# Side-chain replacements in an antibody Fv against a bacterial cold-shock domain protein

Target, a bacterial cold-shock domain (CSD) protein: MARGRVKRFDEKKGYGFIEWEGGGPDVFVHYSDIVGEGYRSLSPGDEVEFDLAEGEKGPKALNVRKINSEE

Starting Fv: VH: QVQLVQSGAEVKKPGSSVKVSCKASGGESKFLDASWVRQAPGQGLEYLGYIHTLRDFINYNEKFKGRVTITADKSTSTAYMELSSLRSEDTAVYYCARLLFSKRSYDELELVWGQGTMVTVSS VL: DVVMTQSPLSLPVTLGQPASISCRSSQSFSDDDTSFTLNWFQQRPGQSPRRLIYKVSKRASGVPDRFSGSGSGTDFTLKISRVEAEDVGVYYCMQETMFHETFGQGTKLEIK

Computed backbone of the complex, before any changes:
């Protein structure tokens, strides 16, 4: 279980990047890997936890969950 | 390599409708998103709308609200744009475009365009 | 509505010389805004548009490094360090948000 902060997220196209607490390259996130229902999205600055995986084009985040939701 | 192939040119009368197709082929098994843009003869580019099938997101340029309908068929990897109540001012080349990630990096993007579909509206 | 204003609209350039095209947005955007990107397109005569630059300054795949983009807020610039004959065409900026894509009027680049 890794932690990071959302660096950017394109809400229209459904992808973004997370700055991982462990350092190294930014971690790719696709909206389909965000836990939840409805229009799954992230905002810059959101703190998240996720499973770090190695994708074909670099690191990616799976099972992404916001830690401090505004709800 | 993903390629976008659009339906052929059409000649339409004022007041009718046209439906332009945009089929994705090569490299992709599912249709995800498409922007629709047009260009009247000698004019600049004009946005019509956008669809993302997996996010259930559809957006239209308000200039065309009520006249443009954008749909997609995931089973055939095809997006459609229908423009109704055609006027001579709608004579244009209609393009579809799709965003792709490069093979090397998630942060490297390429926008692929269809070849364009000429729609001529004449009385 | 957002308006994108390009200048100049016509740009004659001597072969081998630099060229610069400006694009001004009617609304200010921060560079961290995930609902914003600024694109530059090239359209050669008789061809579909081709993306040159996205996210203000990132070159698209296969675009020569003589093309560069810069800017922030309301003011953006496309530069060509040395114009070549194949650079003839119309150049468009395009601001993309979550809900809209807005093109500038185009800048016609010609050799001479």

The site combined an aromatic strand surface (Tyr15, Phe17, Phe28) with loop lysines (Lys12, Lys13, Lys57) and the helical Tyr31. Numbering is sequential along each chain; binder residues are labelled VH or VL, and all others belong to the target. All structures and binding effects described here were computed, not measured.

## 1. VH position 54

Replacing VH leucine 54 with serine left predicted binding about the same. In CDR-H2, serine still lay against target Tyr31 but lost leucine's backbone hydrogen bond to it, suggesting that neither that bond nor the larger side chain was essential. The starting design was retained.

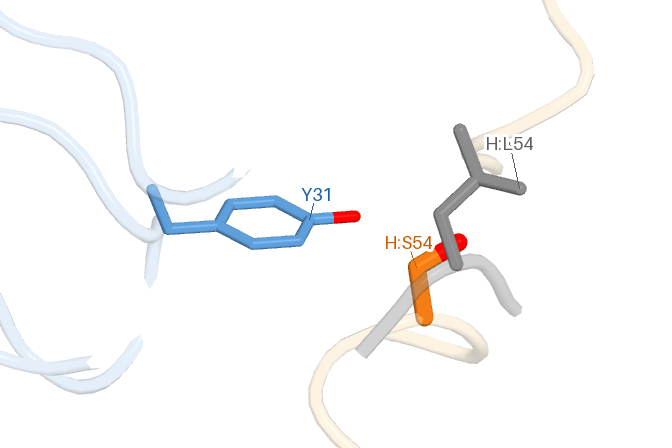
VH leucine 54 to serine beside target Tyr31, with the old side chain gray, the new one orange and target residues blue. Each close-up shows one of several predicted models, with close polar atoms joined by dashes; the discussion ignores those that don't recur across predictions.

## 2. VH positions 54, 103, 106 and 109

A variant combining VH leucine 54 to proline, lysine 103 to leucine, tyrosine 106 to leucine and leucine 109 to phenylalanine came out behind the starting design in the prediction. In CDR-H3, VH Tyr106 had rested on target Phe17, Phe28, Lys57 and Gly58, and VH Leu109 on Tyr15. Disturbing this packing may have been costly, but the variant could not be placed reliably, and it was dropped.

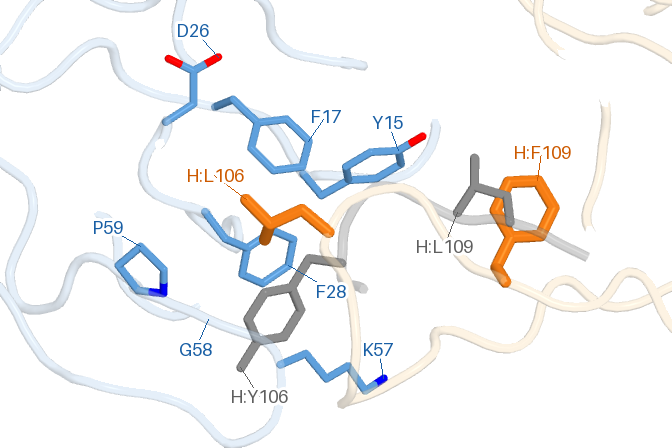
VH tyrosine 106 to leucine and leucine 109 to phenylalanine, overlaid on the earlier pose near target Tyr15, Phe17 and Phe28.

## 3. VH positions 101 and 106, VL positions 34 and 98

Together, VH phenylalanine 101 to leucine, VH tyrosine 106 to aspartate, VL threonine 34 to arginine and VL methionine 98 to serine were predicted to weaken binding and were not kept. VH Phe101 had covered target Tyr15 and Phe28, so both VH replacements removed rings from the aromatic surface, where burying an aspartate would probably be unfavorable. The new contacts remained uncertain.

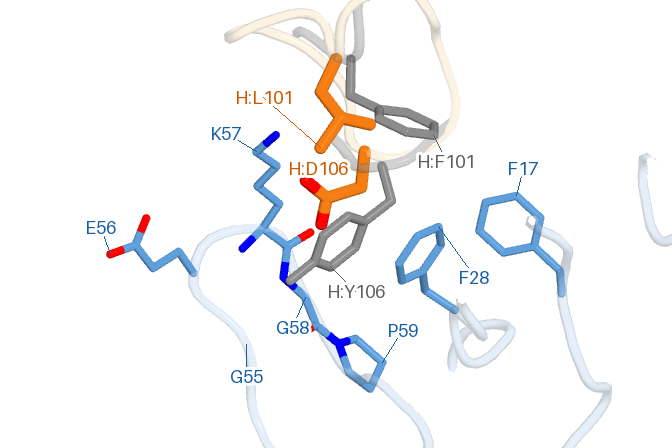
VH tyrosine 106 to aspartate and phenylalanine 101 to leucine, overlaid on the earlier pose near target Phe17, Phe28 and Lys57.

## 4. VH positions 57 and 106

With VH phenylalanine 57 to glycine and tyrosine 106 to asparagine, the Fv was expected to be a weaker binder than the starting design, which stayed in place. Glycine removed a CDR-H2 ring that had lain against target Lys12, and asparagine offered less surface for Phe17 and Phe28. No dependable pose emerged, and either loss could have contributed.

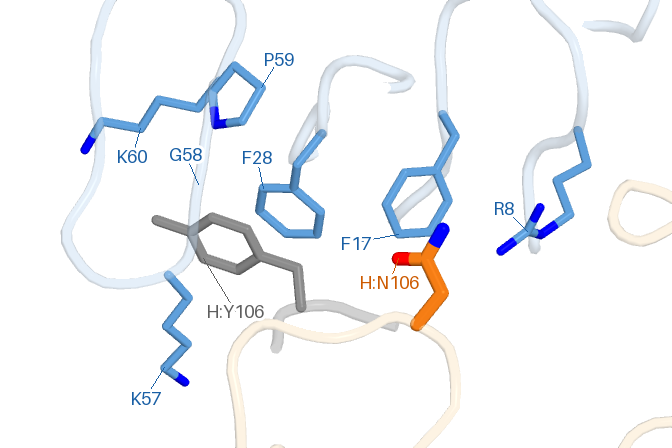
VH tyrosine 106 to asparagine, overlaid on the earlier pose near target Phe17, Phe28 and Lys57.

## 5. VH positions 31, 32, 104 and 107

The combination of VH phenylalanine 31 to aspartate, leucine 32 to phenylalanine, arginine 104 to threonine and aspartate 107 to tyrosine came out ahead in the prediction and became the best design so far. In CDR-H1, VH Asp31 hydrogen-bonded to target His30 and Tyr31, where phenylalanine had made no lasting contact. VH Tyr107 gave up a salt bridge to Arg8, kept contact with Phe17 and hydrogen-bonded to the Asp26 backbone. VH Tyr106 also gained a backbone hydrogen bond with Lys57.

VH Phe32 stayed off the target, and VH Thr104 only grazed it. The new hydrogen bonds plausibly outweighed the lost bridge, although no replacement was tested alone.

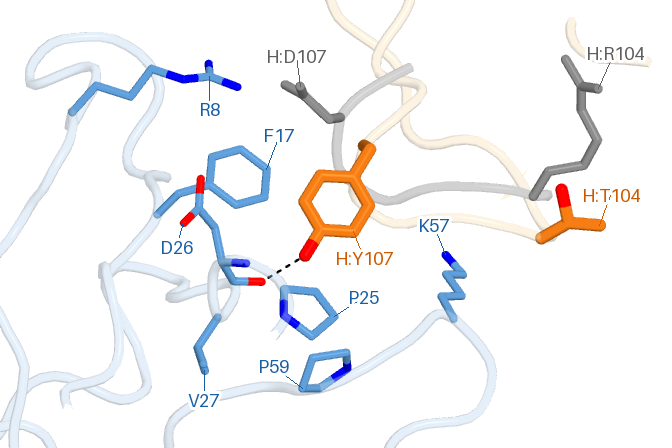
VH aspartate 107 to tyrosine and arginine 104 to threonine, with target Arg8, Phe17, Asp26 and Lys57.

## 6. VH positions 33 and 101, VL position 34

VH aspartate 33 to tryptophan, VH phenylalanine 101 to tryptophan and VL threonine 34 to glutamate were jointly predicted to weaken binding relative to variant 5. The original residues had, respectively, brushed target Lys13, covered Tyr15 and Phe28, and rested on Pro44. The bulky tryptophans may have crowded the interface, but this discarded variant gave no trustworthy pose to show it.

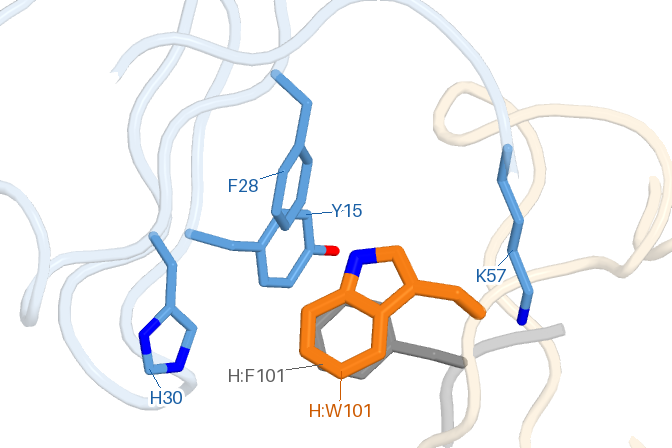
VH phenylalanine 101 to tryptophan, with target Tyr15, Phe28 and His30.

## 7. VH position 33

On its own, VH aspartate 33 to glutamate came out behind variant 5 in the prediction and was set aside. Aspartate had made only marginal contact with target Lys13, and the new complex was not modelled with confidence. Because charge was conserved, side-chain length may have mattered at this CDR-H1 position.

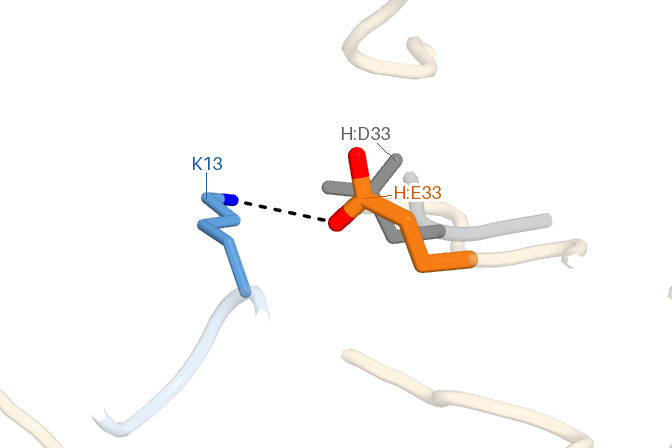
VH aspartate 33 to glutamate beside target Lys13.

## 8. VH position 54, VL position 33

Pairing VH leucine 54 to glycine with VL aspartate 33 to tyrosine was predicted to strengthen binding, and both were carried forward. In CDR-L1, VL Tyr33 lay against target Arg8, whereas aspartate had lacked a stable partner. VH Gly54, like the leucine before it, only skimmed Tyr31. Elsewhere, VH Asp33 gained a salt bridge to Lys13, while VH Asp31 lost its bond to His30 and VL Met98 left Tyr39. Either replacement could have driven the gain.

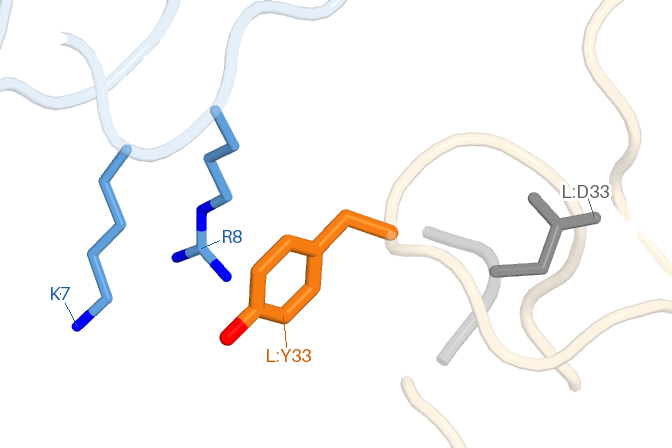
VL aspartate 33 to tyrosine near target Lys7 and Arg8, with the old binder overlaid on the new pose.

## 9. VH position 107, VL positions 98 to 100

VH tyrosine 107 to glutamate, together with VL methionine 98 to glutamine, phenylalanine 99 to aspartate and histidine 100 to proline, came out about level with variant 8 in the prediction. In CDR-L3, VL Asp99 formed a new salt bridge with target Lys12. However, VH Glu107 lacked the bond to Asp26, VL Gln98 left Glu11, and the bridge from VH Asp33 to Lys13 was among other losses. These effects may have cancelled, and variant 8 remained the best design so far.

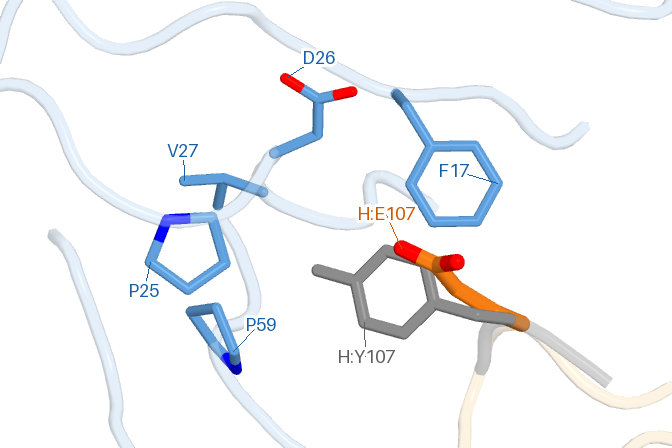
VH tyrosine 107 to glutamate, with target Phe17 and Asp26.

## 10. VH positions 57, 103 and 106

The variant with VH phenylalanine 57 to glutamine, lysine 103 to glutamine and tyrosine 106 to tryptophan was expected to be a stronger binder and succeeded variant 8. VH Trp106 left target Phe17 but kept the packing against Phe28, Lys57, Gly58 and Lys60, and the backbone bond to Lys57. Both glutamines touched the target only lightly. VL Lys55 gained a salt bridge to Asp10 and VL Thr34 met Pro44, while VL Tyr33 left Arg8. The broader ring, or less positive charge near Lys57, may have helped.

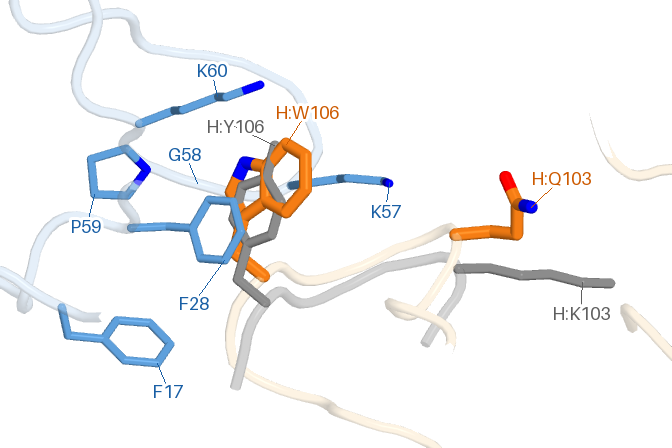
VH tyrosine 106 to tryptophan and lysine 103 to glutamine, with target Phe28, Lys57 and Lys60.

## 11. VH position 99

VH leucine 99 to glutamate was predicted to strengthen binding and was adopted. Leucine had packed against target Lys13 and Tyr15; glutamate instead formed a salt bridge with Lys13, suggesting that matching this lysine's charge was worth more than nonpolar contact. VH Arg55 also gained a bridge to Glu11, although VH Leu109 left Tyr15 and the VL contacts with Asp10 and Pro44 disappeared.

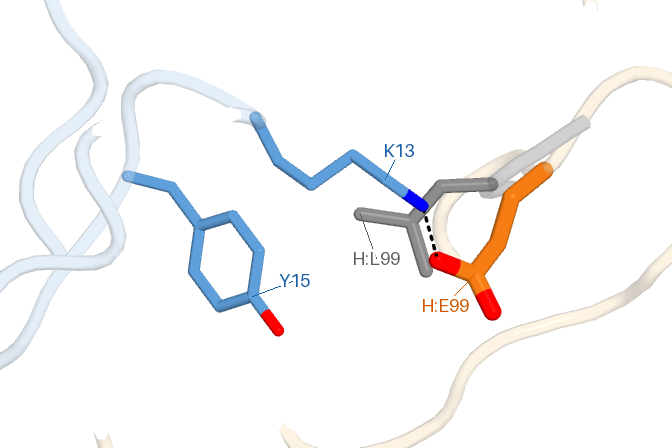
VH leucine 99 to glutamate, with target Lys13 and Tyr15.

## 12. VH positions 102 and 105

VH serine 102 to arginine with serine 105 to tryptophan came out far behind variant 11 in the prediction. The backbone hydrogen bond from VH Ser102 to target Lys57 vanished, arginine found no steady partner, and tryptophan merely brushed Lys57 and Gly58. Added bulk or positive charge may have unsettled CDR-H3 beside this lysine. Both serines were retained.

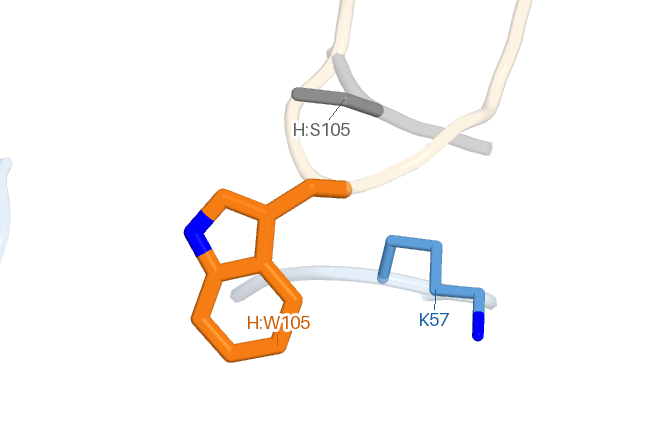
VH serine 105 to tryptophan beside target Lys57.

## 13. VH position 52

Predicted binding was essentially unchanged by VH histidine 52 to asparagine, which was not adopted. Histidine had contacted target Lys13 and Tyr31 and hydrogen-bonded to the Lys13 backbone. Asparagine bonded to the Lys12 backbone instead, and VH Arg55 settled against Lys13, perhaps compensating.

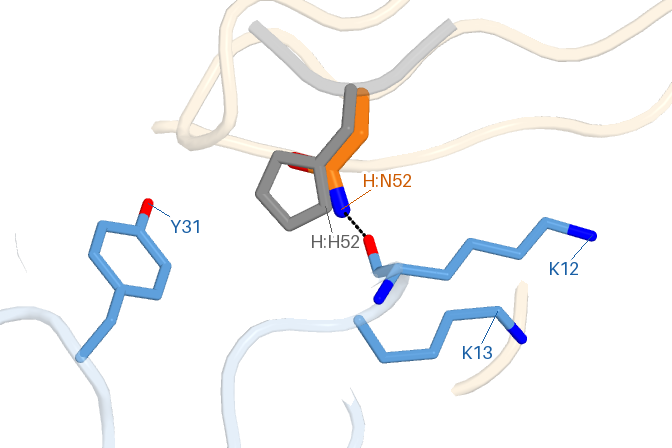
VH histidine 52 to asparagine, with target Lys12, Lys13 and Tyr31.

## 14. VH position 104

VH threonine 104 to aspartate made no clear difference in the prediction, so variant 11 stood. Both side chains only grazed target Glu56 and Lys57, and the added charge formed no salt bridge.

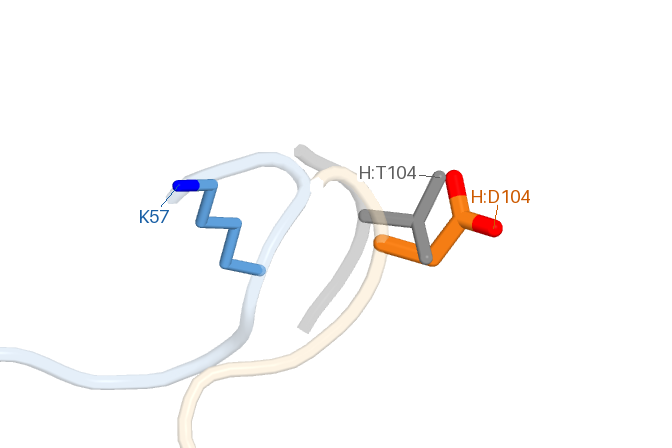
VH threonine 104 to aspartate beside target Lys57.

## 15. VH position 106

After VH tryptophan 106 to threonine, the Fv was expected to be a much weaker binder than variant 11. Threonine barely reached target Lys57, losing the backbone bond and the packing against Phe28, Gly58 and Lys60. VH Tyr107 gained contact with Phe28 but lost its bond to Asp26, and VH Arg55 lost its bridge to Glu11. This single replacement suggested that the large ring anchored CDR-H3.

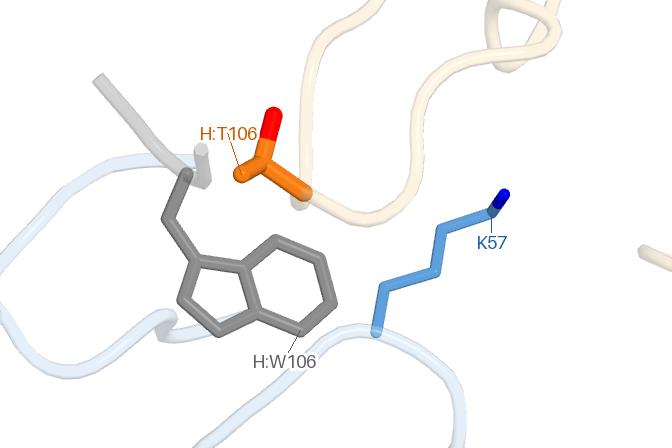
VH tryptophan 106 to threonine near target Lys57, with the old binder overlaid on the new pose.

## The final design and what the target favors

Variant 11 was the best overall and came out far ahead of the starting design in the prediction, with a confidently modelled interface. It carried the replacements from variants 5, 8, 10 and 11.

Final Fv: VH: QVQLVQSGAEVKKPGSSVKVSCKASGGESKDFDASWVRQAPGQGLEYLGYIHTGRDQINYNEKFKGRVTITADKSTSTAYMELSSLRSEDTAVYYCARELFSQTSWYELELVWGQGTMVTVSS VL: DVVMTQSPLSLPVTLGQPASISCRSSQSFSDDYTSFTLNWFQQRPGQSPRRLIYKVSKRASGVPDRFSGSGSGTDFTLKISRVEAEDVGVYYCMQETMFHETFGQGTKLEIK

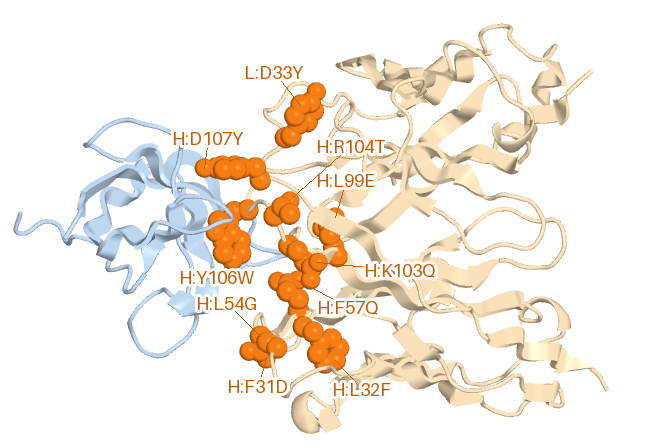
The final complex, with the target pale blue, the binder pale orange and side chains that differ from the start as orange spheres.

The predictions favored aromatic CDR-H3 residues over the target's aromatic surface. The evidence was clearest at VH 106, where every variant lacking tyrosine or tryptophan fell behind. VH Phe101 against Tyr15 and Phe28, and VH Tyr107 against Phe17, fitted this pattern but were never changed alone.

They also favored acidic partners for target Lys12 and Lys13, supplied by VH Asp33, VH Glu99 and VL Glu96. VH Arg55, never varied, engaged Glu11, Tyr31, Tyr39 and Arg40, while VH Asp31 hydrogen-bonded to Tyr31.

VH 52, 54 and 104 tolerated some small or polar replacements. The predictions argued against removing the ring at VH 106, lengthening VH Asp33, or placing arginine and tryptophan together at VH 102 and 105 beside target Lys57.